Nanobody design against a Pseudomonas prophage protein

The site on this Pseudomonas prophage protein posed a problem of mixed chemistry. Its helices displayed acidic side chains, which are costly to remove from water without a polar partner, right beside nonpolar ones that favor burial. A binder, here a 122-residue nanobody, had to accommodate both.

Target sequence: MDNESLLVHACESLASASIMTSDIAAYVDSPQRQTILAIQQIIMLAELAVNRVLDNVEGTRTPAHS

Starting nanobody: QVQLQESGGGSVQAGGSLKLSCAASGRSFRTYIVGWFRQAPGQDREFVATILRAGTTYYADSVKGRFTISRDNAKNTGYLQMNSLKPEDTAVYYCAAGRLSGIYDPDGYDYWGQGTQVTVSS

All structures and outcomes were computed, so the verdicts describe predicted interface quality without support from experiment. Each mutant was made from and compared with the reference, the best design up to that point. Residues are numbered sequentially along each chain, not by an antibody scheme, and all edits were in the nanobody.

R30Y replaced a CDR1 arginine that formed salt bridges with target D2 and E4, hydrogen-bonded to S5 and lay near the like-charged R61. Predicted binding was about the same, and the edit was dropped. The tyrosine hydrogen-bonded to target E4 and rested against E4 and V8, so new packing and less repulsion may have offset the lost salt bridges.

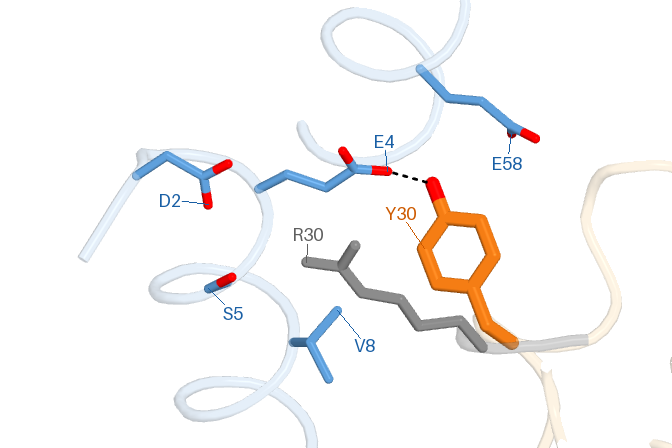
R30Y, with the old side chain in gray, the new one in orange, and target D2, E4, S5 and V8 in blue. These views use one predicted model apiece and draw its polar contacts as dashes; some don't hold up in repeat predictions, and the text doesn't count them.

T31S removed a methyl group from a CDR1 threonine that leaned on target L54. The mutant was a comparable predicted binder and was not kept. Serine hydrogen-bonded to target E58 instead, apparently an even trade.

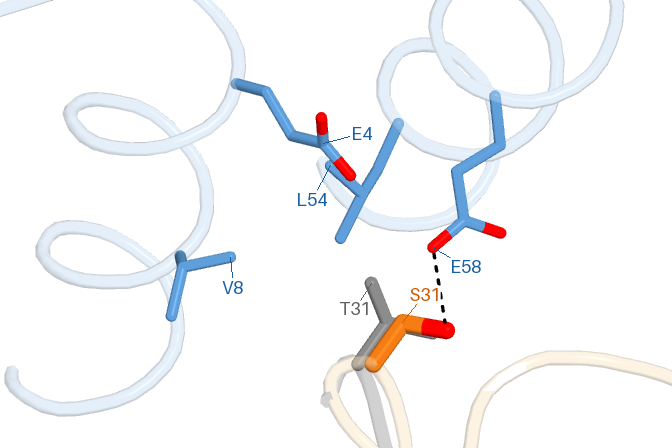
T31S with target L54 and E58.

L52F put an aromatic ring in CDR2, where leucine lay against target E12 and I19. This made a poorer predicted binder, with no reliable placement on the target. The ring may have been too bulky for the space.

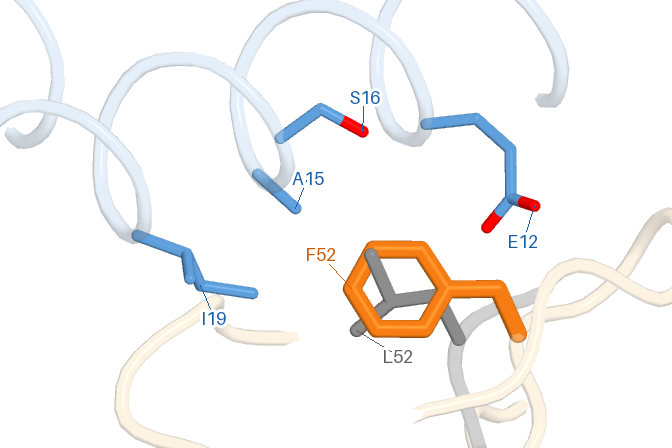
L52F with target E12, A15, S16 and I19.

R53K+T56L+Y58E changed CDR2 more broadly. R53 had touched target V8 and C11 and hydrogen-bonded to N51 and, by its backbone, to E12. T56 had bonded to target E12 through both backbone and side chain, and Y58 had covered target I19. The combination was a poorer predicted binder. Its position was uncertain, and no single edit could be blamed.

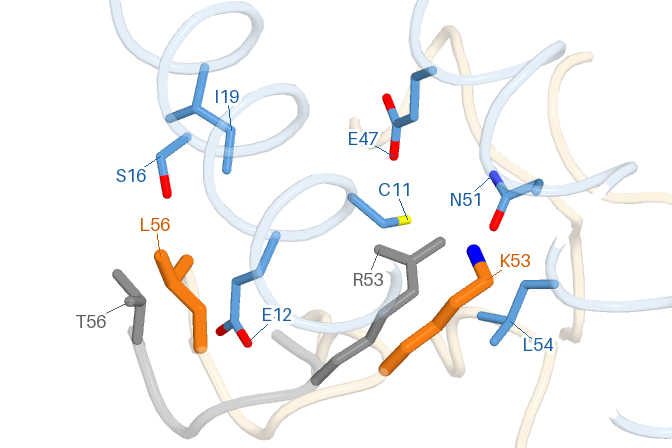
R53K and T56L with target C11, E12, I19 and N51.

R53K alone replaced the arginine that contacted target V8, C11, E12 and N51. It gave a better predicted binder and became the reference. Lysine kept the C11 packing and the backbone bond to E12, while in CDR3, L100 gained contact with target E47 and S101 with target I19. A slimmer cation may have let the loops settle closer. The result also pointed to T56L, Y58E or both as the trouble in the previous mutant.

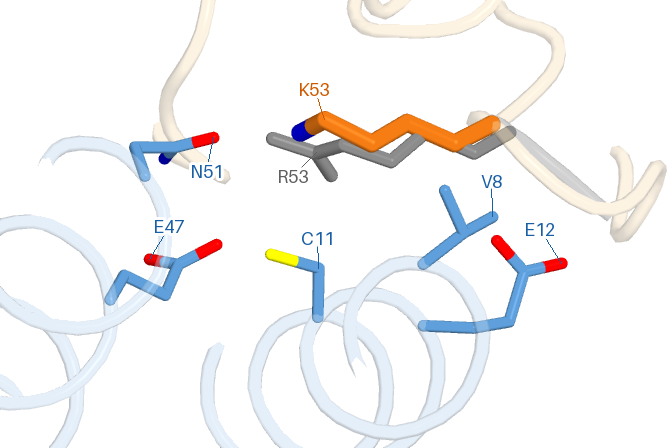
R53K with target V8, C11, E12 and N51.

L52R introduced a positive charge where leucine met target E12 and I19. The mutant was a much poorer predicted binder and had no dependable bound model. Although the target was acidic, this spot probably needed a compact nonpolar side chain.

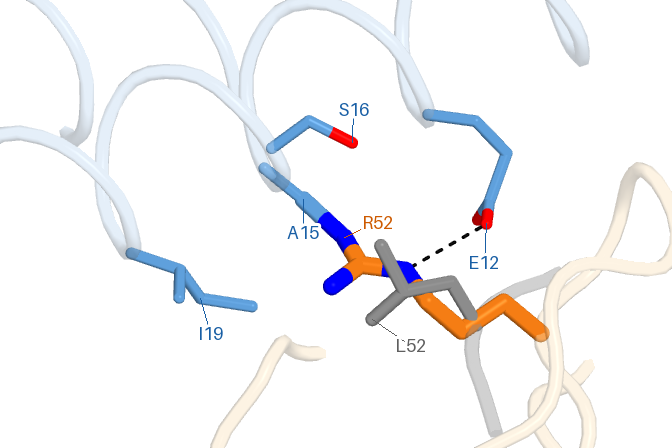
L52R with target E12, A15, S16 and I19.

G102L added a side chain to a CDR3 glycine that only grazed target M44. A better predicted binder resulted, and the edit joined R53K in the reference. Leucine settled against the methionine, and burying that nonpolar surface plausibly outweighed the loss of the CDR3 contacts gained with R53K.

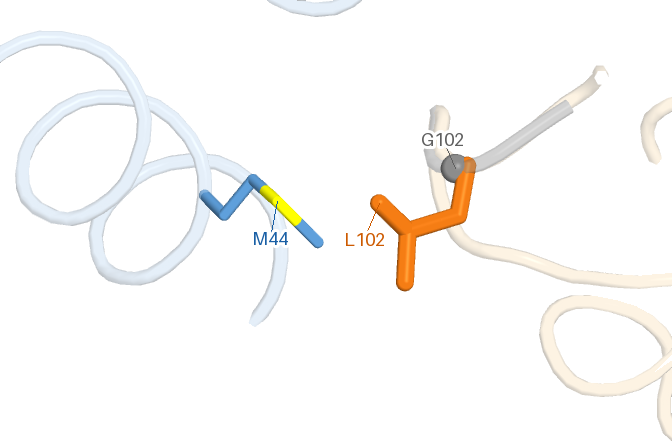
G102L with target M44.

I103Y exchanged a CDR3 isoleucine that sat against target I19 for tyrosine. This was a much poorer predicted binder, and it could not be placed with confidence. The longer, flat side chain may have spoiled a close fit between the isoleucines.

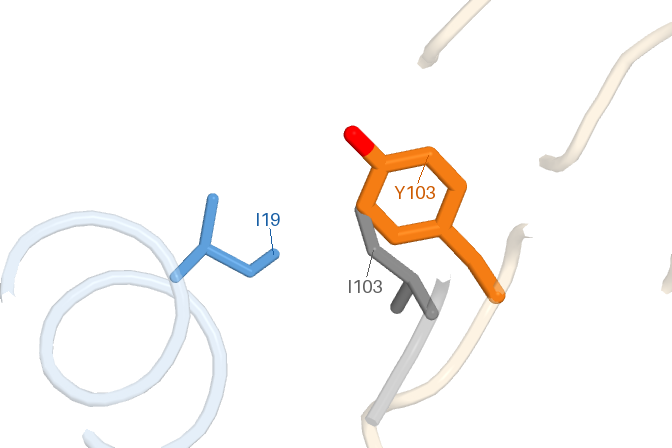
I103Y with target I19.

S101Y enlarged a CDR3 serine that touched target A15 and hydrogen-bonded to S18 and E47, with a backbone bond to E47 as well. It too was a much poorer predicted binder. No trustworthy complex emerged, suggesting that the loop ran too close to the helices to admit a ring.

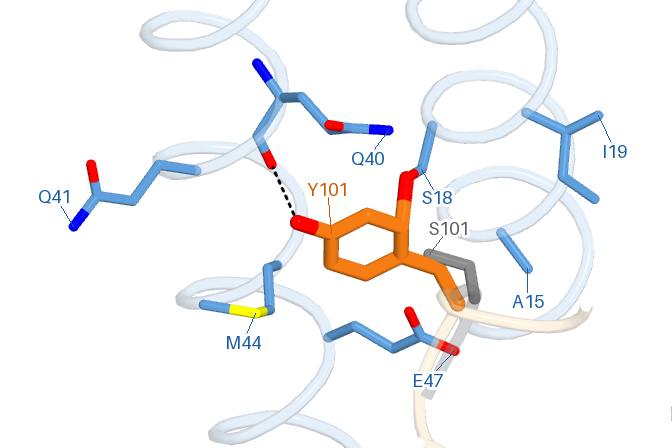
S101Y with target A15, S18, M44 and E47.

L100I moved the branch point of a CDR3 side chain resting on target M44. Predicted binding hardly changed, and the reference kept leucine. Isoleucine made the same contact, so either shape seemed adequate.

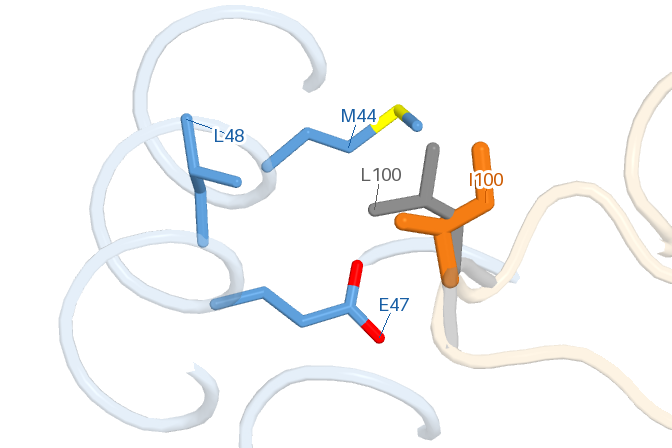
L100I with target M44, E47 and L48.

K53T+R99S+L100H altered both CDR2 and CDR3. In the current reference, K53 contacted target C11, E12 and N51, R99 held target N51 and formed a salt bridge with D55, and L100 touched target M44. The mutant was a much poorer predicted binder, with no settled position. Removing positive charges from opposite an acidic surface was a plausible cause, though the edits were not separated.

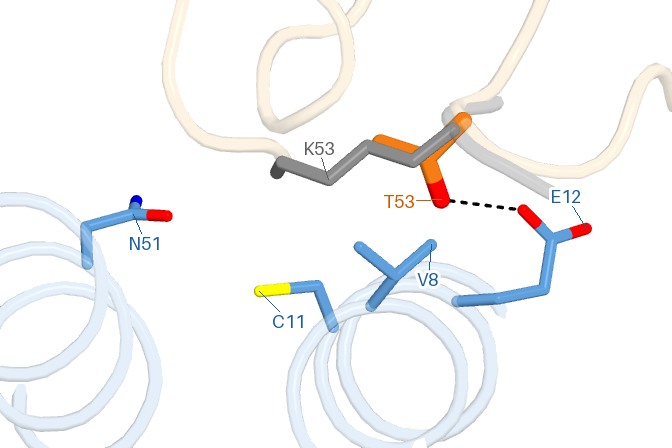
K53T with target V8, C11, E12 and N51.

L52R was tried again, now in the reference carrying G102L, where L52 touched target A15 as well as E12 and I19. Once more it produced a much poorer predicted binder whose placement was unreliable. Together with L52F, this suggested little room for anything larger than leucine, charged or not.

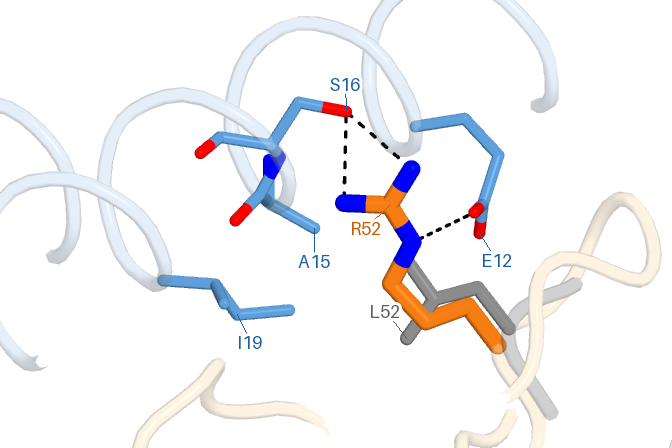
L52R beside target E12, A15, S16 and I19.

Y58D swapped the CDR2 ring covering target I19 for a short acid. The result was a much poorer predicted binder without a credible bound model. Aspartate probably left I19 uncovered while bringing negative charge toward an acidic target, a problem Y58E may have shared.

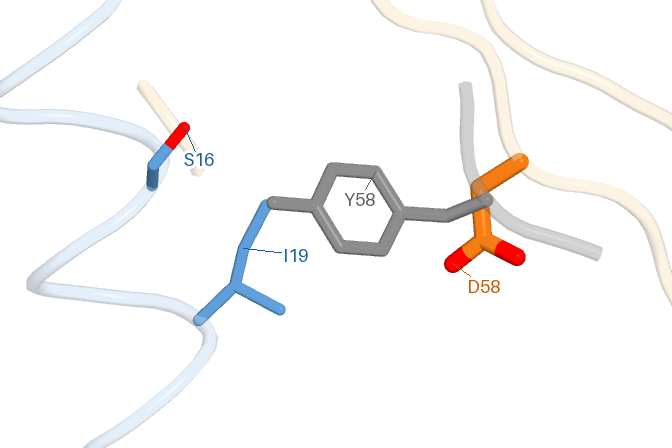
Y58D with target S16 and I19.

S28V+T31P+L102I combined edits in CDR1 and CDR3. S28 had just brushed target E58, T31 had leaned on target L54, and L102 on target M44. This mutant was a much poorer predicted binder. Valine found no steady partner, proline lay against target E58 instead of L54, and isoleucine stayed on M44. Elsewhere, binder S101 gained target I19 and binder L52 lost target A15. These modest shifts did not explain so large a drop. Proline may have distorted CDR1, but it was never tested alone.

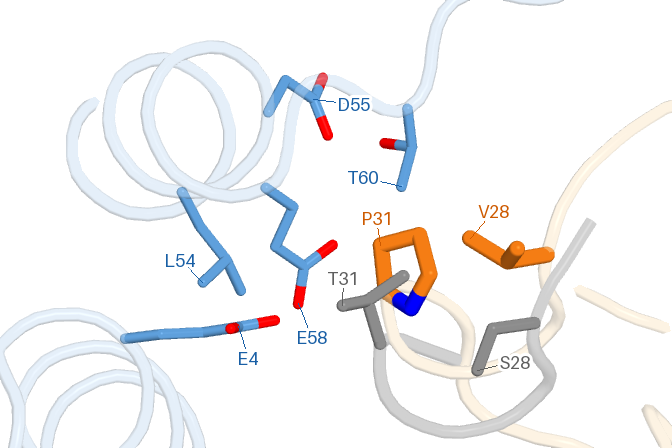
T31P and S28V with target E4, L54, D55 and E58.

S101G removed the side chain that touched target A15 and hydrogen-bonded to S18 and E47. The mutant was a much better predicted binder and became the reference. Glycine kept only the backbone bond to E47, but its neighbors adjusted: L100 reached target E47, L102 moved from target M44 to Q40, and Y104 met target S22. Taken with S101Y, this suggested that room or backbone freedom mattered more here than the hydroxyl's hydrogen bonds.

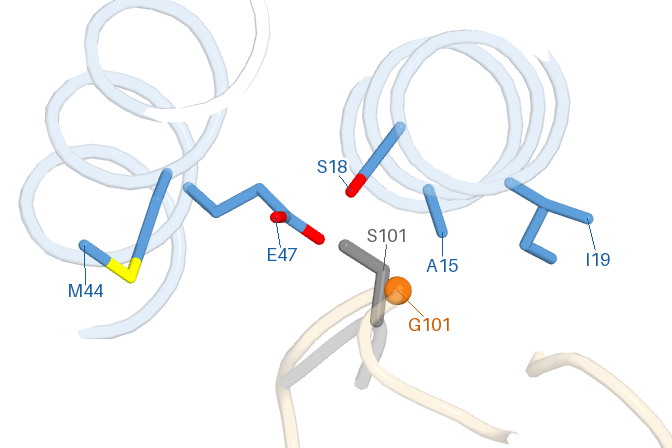
S101G with target A15, S18, M44 and E47.

S28K+T56G+Y58H changed CDR1 and CDR2. By then S28 hydrogen-bonded to target E58, while T56 still bonded to target E12 and Y58 covered target I19. The combination was a better predicted binder, and all three edits were kept. Lysine formed a salt bridge with target E4 and lay along E58, glycine retained the backbone bond to E12, and histidine kept a ring on I19. The added charge pairing may have helped, but no edit could be credited individually.

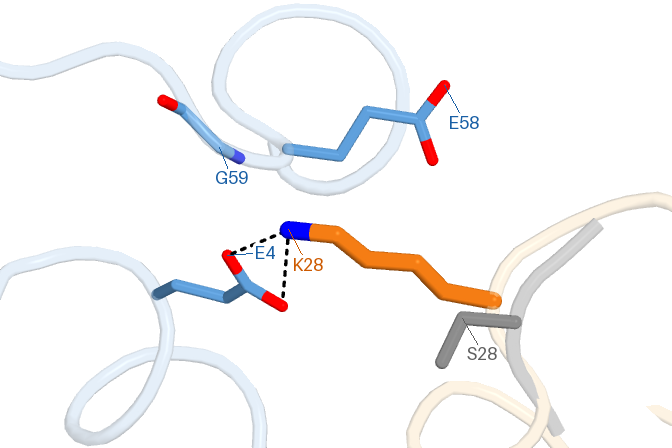
S28K with target E4, E58 and G59.

The best design overall carried S28K+R53K+T56G+Y58H+S101G+G102L. It was a much better predicted binder than the starting nanobody, and its interface was modelled with confidence.

Final sequence: QVQLQESGGGSVQAGGSLKLSCAASGRKFRTYIVGWFRQAPGQDREFVATILKAGGTHYADSVKGRFTISRDNAKNTGYLQMNSLKPEDTAVYYCAAGRLGLIYDPDGYDYWGQGTQVTVSS

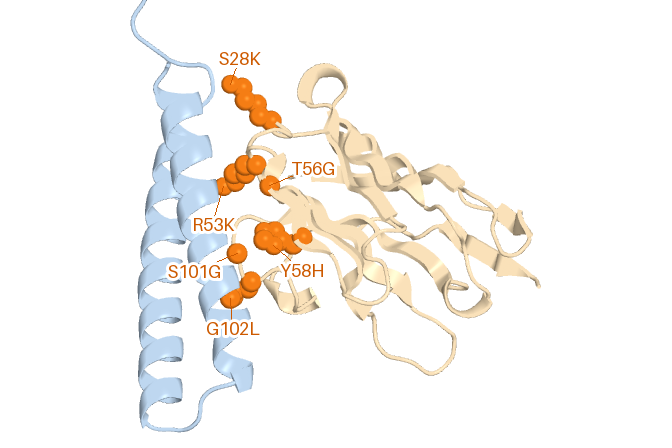
The whole final complex, with the target in pale blue, the binder in pale orange and the side chains that differ from the start as orange spheres.

The predictions favored a binder that met the target's acids with cations and backbone hydrogen bonds. Binder R27 and R99 paired with target D55, and binder K28 with target E4, while the backbone of binder residues 53 to 56 held target E12. Lysine was preferred to arginine at 53. Around target I19, the models favored aliphatic side chains at binder 52 and 103 and a ring at 58, with binder Y104 also reaching target D23. In CDR3 they favored glycine at 101, flanked by nonpolar side chains facing the target helix from Q40 to L48. The changes to avoid, by these predictions, were larger side chains at 52, 101 or 103 and an acid at 58. Less certainly, because the evidence came from combined edits, they also argued against proline at 31 and against losing the positive charges at 53 and 99.